# Fitting a helical minibinder to EspC

A protein surface that mixes hydrocarbon with charge poses a double problem. A binder must cover the oily side chains closely enough to exclude water, yet leave each polar group either solvated or paired. The site considered here, on the excreted virulence factor EspC of Saccharopolyspora, is such a surface: mostly helical, with aliphatic and aromatic residues lying beside acidic ones.

Target sequence: MAPPNGEGIKTALDAMHTDAALWREQAEAMNGPKQAVEAARINDADRFYFSDELGLDDTLEELRTAIGDLLGQGQQYFNKIADDLTAAAEQYQADDDAAVHELNNLLGEHP

Starting binder sequence: MSERERKRAEAKRRGEEFVVEARAFMRDLRERPDEVSDGEALRRVDRLLRLFAEFVEAVDAFNA

Co-folded model of the target and the binder:
């Protein structure tokens, strides 16, 4: 008969893959804000009237760099978590398959 | 005070608000990175983008 305990393992593996997908979705969600920050610009007329008085050029450029670095690092971190979860799920599946294979051999199943 | 002077003052006020909030955010990231959660960071980025857009709108009204 088929191994009866595989349903719980499959459910756990499905949960791990679902969690990995959610982390990748979070990484993808950062692309919109990144593009908006990169697109933020002061046109030449606005720059002439206000930039020297308020330090807007320096502030906007520093902010663009800081936010770009933050969101990029966040994307890398979320994708790393997702990759690690995926790898862990694959290792767990491989270990479980090996255990089932060994049990079948012990039960004297002929090839 | 003329309408143009009122529009200039409004644009300047919004620019100052953006600069203050942007510098506060960058300071928090530099000095207290563990206290800025990922969700809070995204919310503050969204707010800064809105403040910048409002500044641009005020400048456009001043230049109109």
């Amino acid at each position: 008969m088929a191994p009866p305990n595989g349903e719980g393992i499959k459910t756990a593996l499905d949960a791990m893959h679902t969690d990995a997908a959610l982390w990748r979705e979070q990484a993808e969600a950062m692309n919109g804000p990144k593009q908006a920050v990169e697109a933020a610009r002061i046109n030449d007329a606005d720059r002439f009237y206000f930039s020297d008085e308020l330090g807007l050029d320096d502030t906007l450029e520093e902010l663009r760099t800081a936010i770009g670095d933050l969101l990029g690092q966040g994307q890398q971190y979320f994708n790393k978590i997702a990759d690690d979860l995926t790898a862990a799920a694959e290792q767990y599946q491989a270990d479980d398959d090996a255990a089932v294979h060994e049990l079948n051999n012990l039960l004297g199943e002929h090839p | 005070m003329s309408e143009r002077e009122r529009k200039r003052a409004e644009a300047k006020r919004r620019g100052e608000e953006f600069v203050v909030e942007a510098r506060a955010f960058m300071r928090d990231l530099r000095e207290r990175p563990d206290e800025v959660s990922d969700g809070e960071a995204l919310r503050r980025v969204d707010r800064l983008l809105r403040l910048f857009a409002e500044f641009v709108e005020a400048v456009d009204a001043f230049n109109a």

All structures and effects on binding described here come from computational prediction, not laboratory measurement.

The binder has 64 residues and meets the target with two helices. Each step applies one or more mutations to the best design so far, called the incumbent, and the variant replaces it only if predicted to bind better.

1. For the leucine 29 to lysine variant, the predicted affinity declines. In the starting design, Leu29 on the binder's first helix rests against target Leu70; with lysine, no reliable arrangement of the complex emerges. A likely cause is the cost of bringing a charged amine against hydrocarbon. The starting design remains the incumbent.

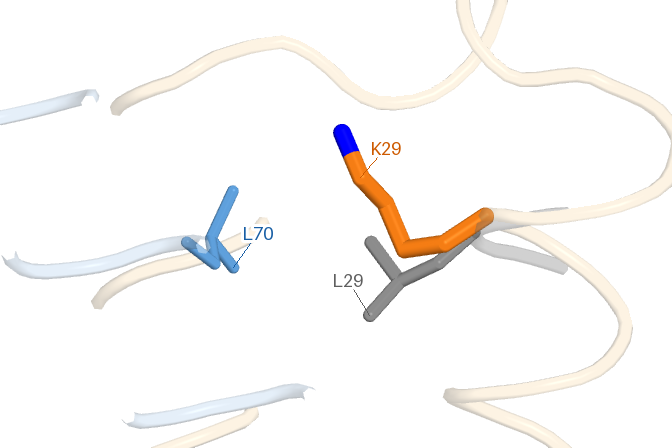
Leucine 29 to lysine beside target Leu70, with the old side chain in gray, the new one in orange and the target in blue. Throughout, dashed lines are the polar contacts of just the one model drawn; the text goes by what most predictions agree on, which may be fewer bonds.

2. Glutamate 16 to arginine, together with valine 45 to isoleucine, strengthens the predicted interaction. On the second helix, Ile45 keeps valine's contact with target Ile67 and also reaches target Leu71. On the first, Arg16 only grazes target Leu54, against which the glutamate lay. The added nonpolar contact is a plausible source of the gain, but neither mutation is tested alone. Both are carried forward.

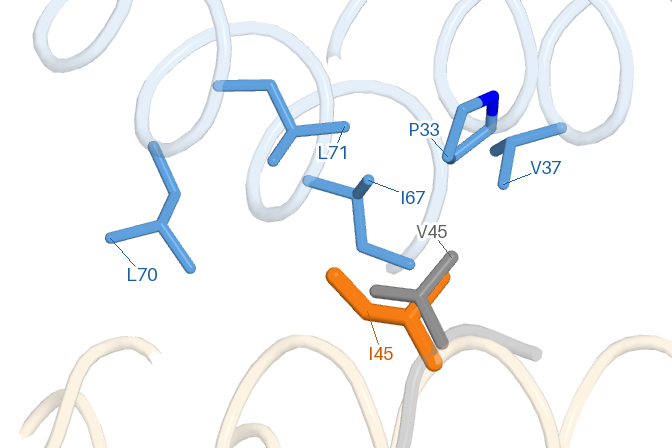
Valine 45 to isoleucine among target Pro33, Val37, Ile67, Leu70 and Leu71.

3. In short, the prediction for phenylalanine 25 to tyrosine is far worse. Phe25, on the first helix, lies against target Ile67, and the variant cannot be placed on the target with confidence. Tyrosine adds only a hydroxyl, which suggests that this nonpolar spot lacks either room or a hydrogen-bond partner for it.

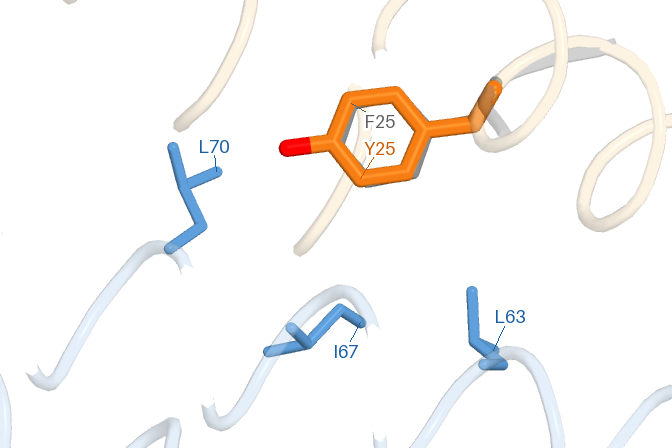
Phenylalanine 25 to tyrosine, overlaid on the incumbent's pose, with target Leu63, Ile67 and Leu70.

4. With leucine 42 to alanine, computed binding is greatly weakened relative to the incumbent. Leu42 extends from the second helix to target Met30. A methyl group probably cannot span that distance, and the variant has no well-defined position on the target. Leucine is retained.

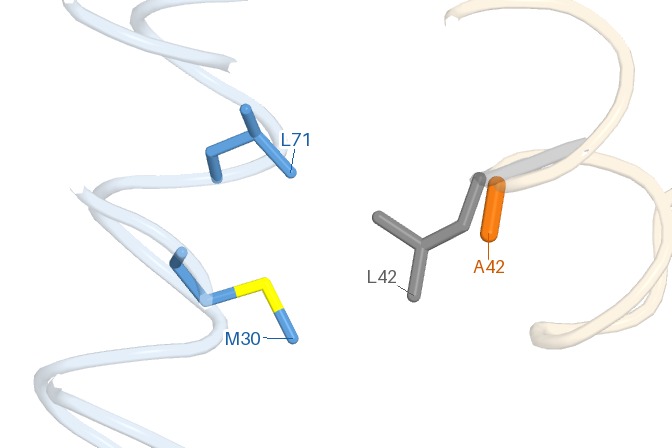
Leucine 42 to alanine, overlaid on the incumbent's pose, with target Met30 and Leu71.

5. For the variant combining leucine 29 to lysine with phenylalanine 62 to leucine, the predicted affinity falls sharply. In the incumbent, Leu29 meets target Leu70, while Phe62, near the end of the second helix, meets target Phe50. The variant's structure is too uncertain to interpret. Lysine is already suspect from step 1, but the loss cannot be divided between the mutations, and neither is kept.

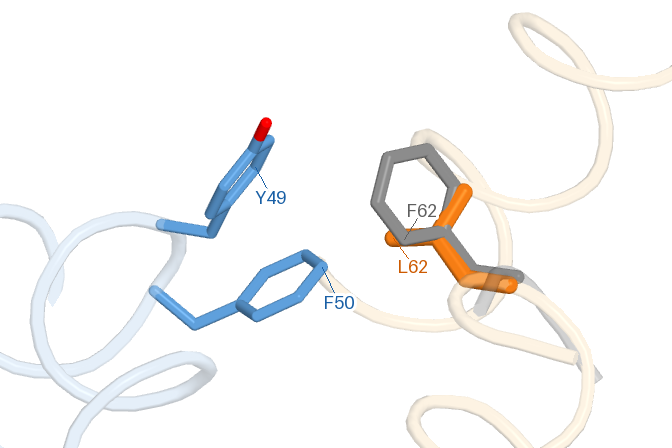
Phenylalanine 62 to leucine, overlaid on the incumbent's pose, with target Tyr49 and Phe50.

6. Lysine 12 to glutamate leaves the modelled interaction about where it was. Lys12, on the first helix, forms a salt bridge with target Glu53. Glu12 instead puts a negative charge near that acid and leans on target Phe50. The new contact may offset the repulsion, or the salt bridge may be worth little in water. With no clear gain, lysine stays.

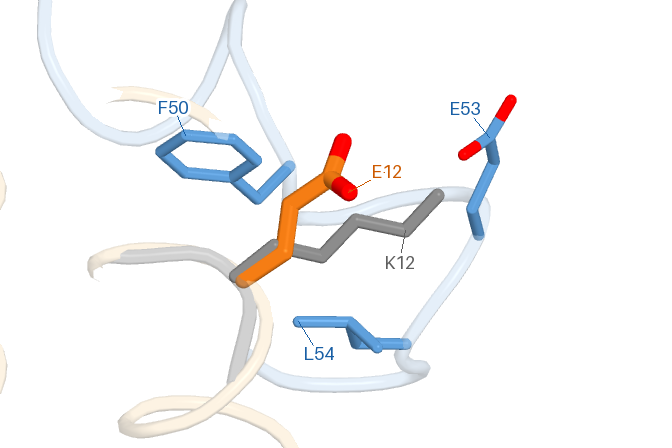
Lysine 12 to glutamate near target Phe50, Glu53 and Leu54.

7. The computed verdict on phenylalanine 18 to tyrosine is much worse. Phe18 projects from the first helix into a cluster formed by target Leu56, Leu60 and Leu63, and the tyrosine variant yields no trustworthy complex. As in step 3, the hydroxyl probably has to give up water among side chains that cannot hydrogen-bond to it.

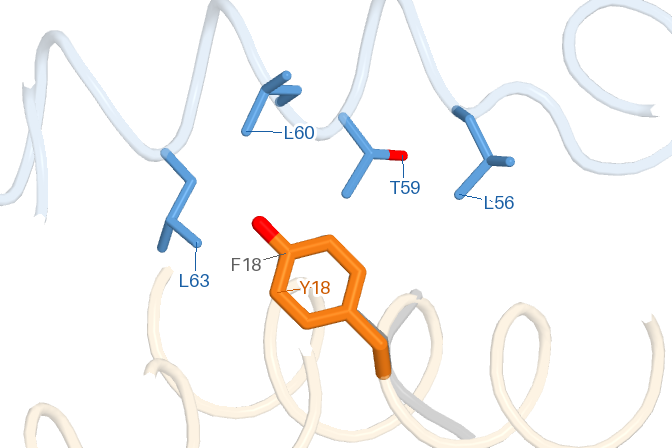
Phenylalanine 18 to tyrosine among target Leu56, Thr59, Leu60 and Leu63.

8. With leucine 48 to glutamine and phenylalanine 62 to isoleucine, predicted binding is weaker than the incumbent's. Both second-helix positions keep their partners, Gln48 touching target Leu63 and Ile62 touching target Phe50, so the contacts alone do not explain the decline. A polar amide against leucine could be responsible, as could the loss of an aromatic ring. Both mutations are discarded.

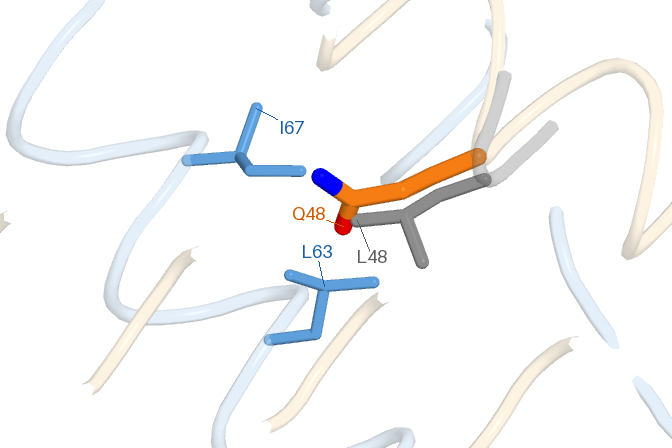
Leucine 48 to glutamine beside target Leu63 and Ile67.

9. For methionine 26 to arginine paired with phenylalanine 62 to tyrosine, the expected affinity drops steeply. The binder's Met26, on the first helix, lies across target Glu62, Leu63 and Ala66, and its Phe62 meets target Phe50. Arginine might in principle pair with the glutamate, but there is no dependable structure to support this. Either mutation could be bringing too much polarity to a nonpolar contact.

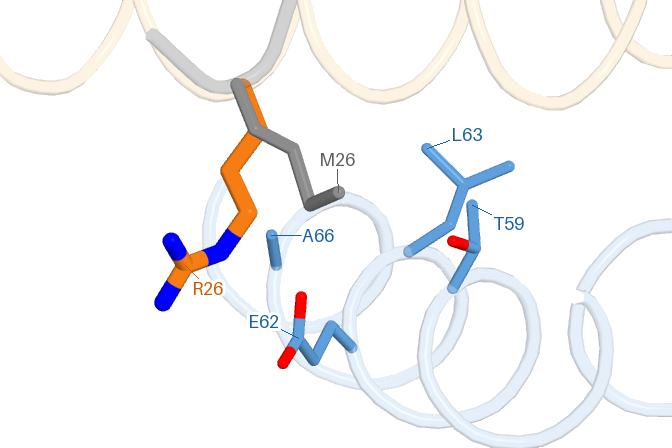
Methionine 26 to arginine near target Thr59, Glu62, Leu63 and Ala66.

10. The point about phenylalanine 52 to tyrosine is that it weakens the predicted interaction. Phe52, on the second helix, touches both target Leu60 and the target loop of Ala40, Arg41 and Ile42. Tyrosine keeps Ala40 and Leu60 but loses Arg41 and Ile42. The hydroxyl appears to keep the ring from settling against the loop, and phenylalanine stays.

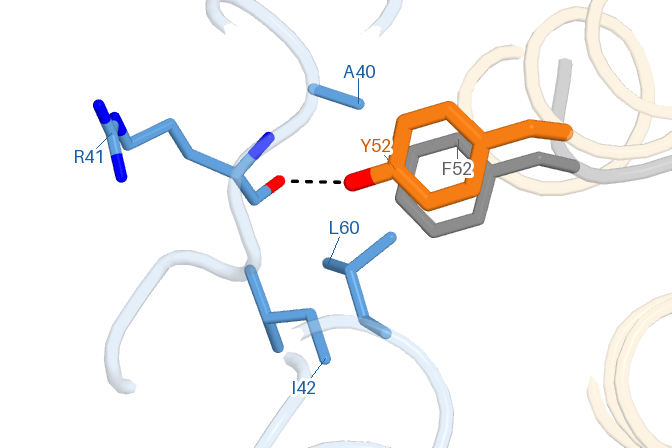
Phenylalanine 52 to tyrosine with target Ala40, Arg41, Ile42 and Leu60.

11. In short, the prediction for valine 59 to alanine is far better. This second-helix position touches target Asp46 and Phe50 with either side chain, and the differences lie elsewhere. Binder Asp60 gains a hydrogen bond to target Asn43, and binder Asn63 settles against target Ala45 and Tyr49, although binder Phe18 loses target Leu60. The smaller residue probably lets the end of the helix approach more closely. This variant becomes the incumbent.

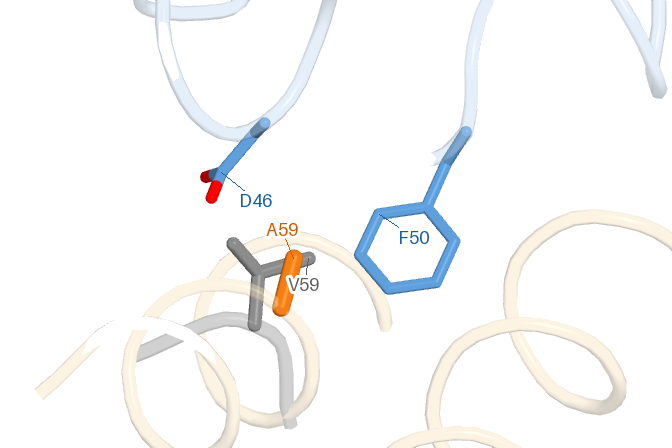
Valine 59 to alanine beside target Asp46 and Phe50.

12. With arginine 23 to asparagine and phenylalanine 62 to tyrosine, modelled binding is much weaker than the incumbent's. Arg23, on the first helix, hydrogen-bonds to target Thr59 and forms a salt bridge with target Glu62, while binder Phe62 now touches both target Tyr49 and Phe50. Short, neutral asparagine cannot supply that salt bridge. However, the variant's placement is uncertain and it shares Tyr62 with step 9, so the cause remains open.

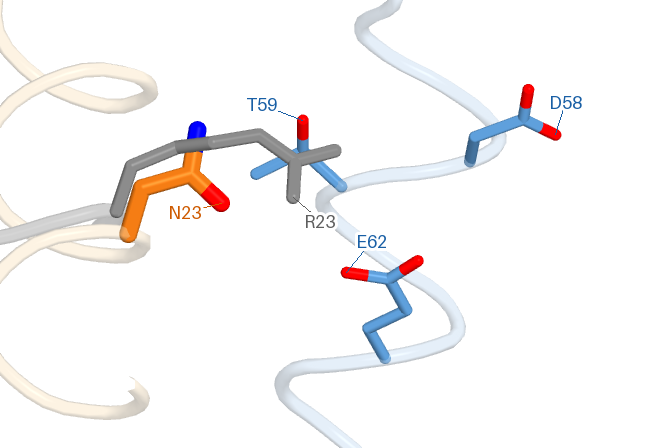
Arginine 23 to asparagine near target Asp58, Thr59 and Glu62.

13. For phenylalanine 62 to leucine alone, the predicted affinity declines severely. Leucine still reaches target Phe50 but no longer Tyr49. Its neighbors suffer too: binder Ala59 loses target Phe50, and binder Asn63 loses target Ala45 and Tyr49. The broad aromatic ring seems to seat this whole end of the helix, a task for which hydrophobicity alone is apparently insufficient.

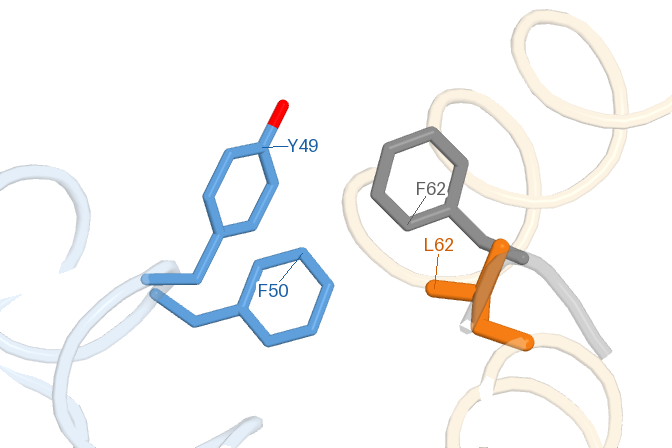
Phenylalanine 62 to leucine beside target Tyr49 and Phe50.

14. Aspartate 60 to serine, together with phenylalanine 62 to proline, greatly weakens the computed interaction. Binder Asp60 lies near the like charge of target Asp46, but also hydrogen-bonds to target Asn43. Serine would relieve the repulsion while risking the bond. Proline removes the ring that meets target Tyr49 and Phe50, and it tends to disrupt helices. No credible complex results, and the two effects cannot be separated.

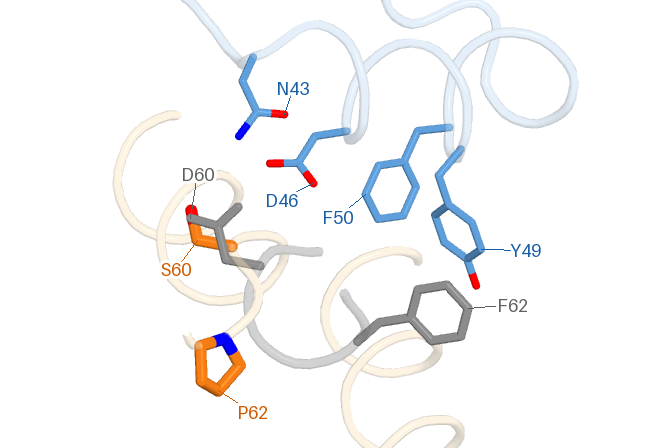
Aspartate 60 to serine and phenylalanine 62 to proline, with target Asn43, Asp46, Tyr49 and Phe50.

15. The computed verdict on asparagine 63 to tyrosine is far worse. Asn63, at the tip of the second helix, hydrogen-bonds to target Asp46 and fits against target Ala45 and Tyr49. The variant's binding geometry is unresolved, but a bulky phenol is unlikely to reproduce the small amide's bond within the same space.

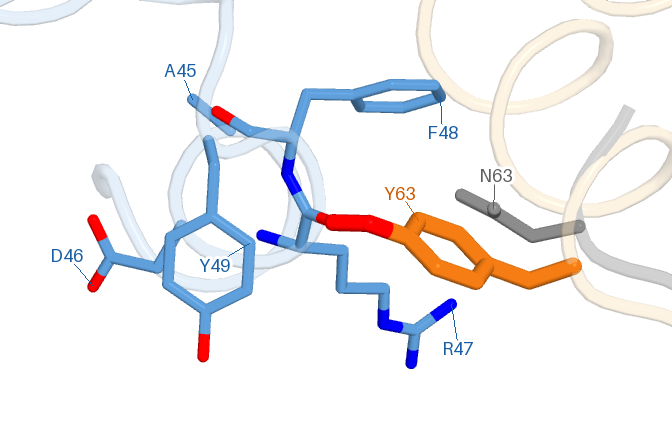
Asparagine 63 to tyrosine near target Ala45, Asp46, Arg47, Phe48 and Tyr49.

16. With valine 56 to phenylalanine, expected binding is greatly reduced relative to the incumbent. Val56, on the second helix, only brushes target Arg41 and Asp46. Light contact need not mean spare room, however. The variant finds no convincing fit, perhaps because the ring props the helix away from the target.

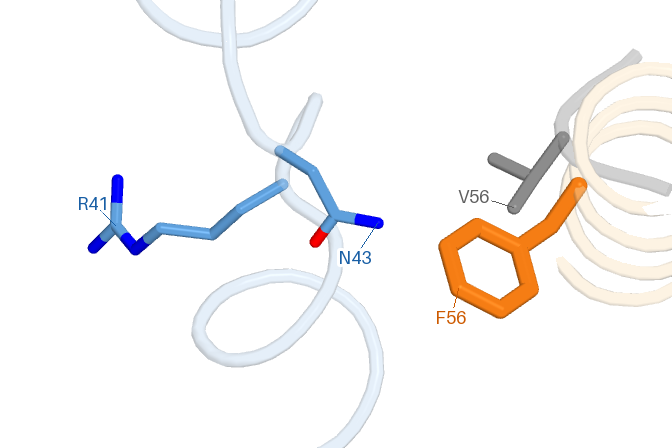
Valine 56 to phenylalanine beside target Arg41 and Asn43.

17. For the alanine 11 to methionine variant, the predicted affinity falls a long way. Ala11, on the first helix, sits against target Phe50. With methionine, the binder takes up a different position on the target, in which Met11 meets target Leu60. The longer side chain presumably does not fit the original arrangement, and alanine is kept.

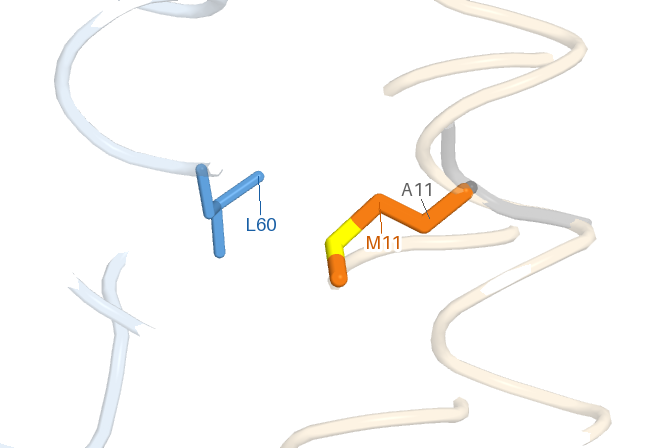
Alanine 11 to methionine near target Leu60, with the incumbent overlaid on the variant's pose.

18. Leucine 42 to glutamate, together with alanine 59 to isoleucine, severely weakens the modelled interaction. The first mutation puts a charge where leucine covered target Met30, and the second returns branched bulk beside target Asp46 and Phe50. The complex cannot be modelled reliably. Steps 4 and 11 give grounds to suspect each mutation, without showing which matters more.

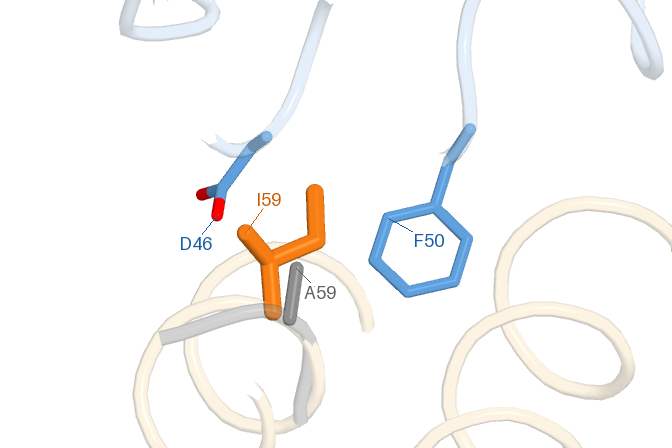
Alanine 59 to isoleucine, overlaid on the incumbent's pose, with target Asp46 and Phe50.

19. In a word, the prediction for aspartate 38 to methionine is better. Asp38, early in the second helix, scarcely reaches target Phe78, whereas methionine lies against target Met30, Leu70 and Phe78. A flexible, nonpolar side chain probably covers this oily patch as a short carboxylate cannot. The mutation is kept.

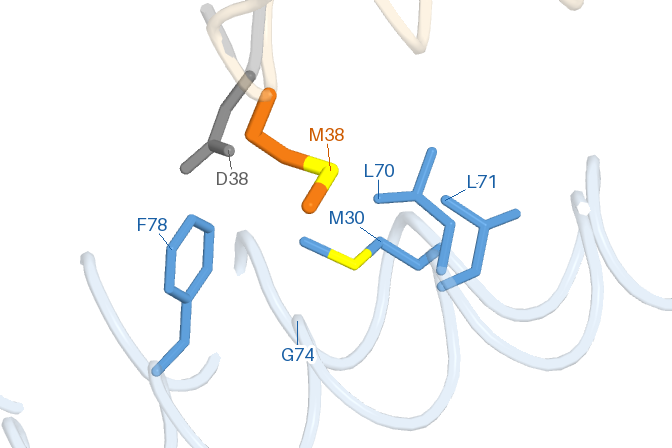
Aspartate 38 to methionine among target Met30, Leu70, Leu71, Gly74 and Phe78.

The best design overall is that of step 19, which is predicted to bind far better than the start and has a confidently modelled interface. It carries glutamate 16 to arginine, aspartate 38 to methionine, valine 45 to isoleucine and valine 59 to alanine.

Final binder sequence: MSERERKRAEAKRRGREFVVEARAFMRDLRERPDEVSMGEALRRIDRLLRLFAEFVEAADAFNA

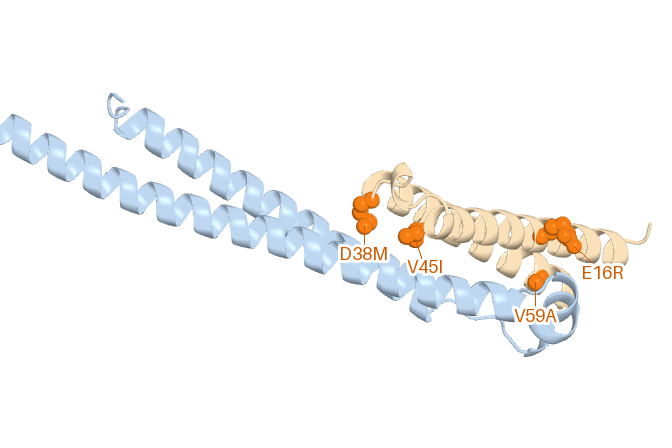
The whole final complex, with the target in pale blue, the binder in pale orange and the side chains that differ from the start as orange spheres.

The predictions favor a binder that lays a long nonpolar face along EspC. Binder positions 18, 25 and 52 prefer phenylalanine to tyrosine against the surface formed by target Leu56, Leu60, Leu63 and Ile67. Around target Met30, Leu70, Leu71 and Phe78, the preference is for sizeable hydrophobic side chains, as in binder Leu29, Met38 and Leu42. Binder Met26, Ile45 and Leu48 fit the same nonpolar pattern, although each is tested only alongside another mutation.

Around target Tyr49 and Phe50, the models favor phenylalanine at binder position 62 and small residues at 11 and 59. The polar contacts of the best design include binder Asn63 with target Asp46 and, with less direct evidence of their value, binder Arg23 with target Thr59 and Glu62 and binder Asp60 with target Asn43. The charge at binder position 12 appears to matter little. The changes to avoid, on these predictions, are hydroxyls on the rings at 18, 25 and 52, lysine at 29, a shortened side chain at 42, loss of the ring at 62, and added bulk at 11, 56, 59 or 63.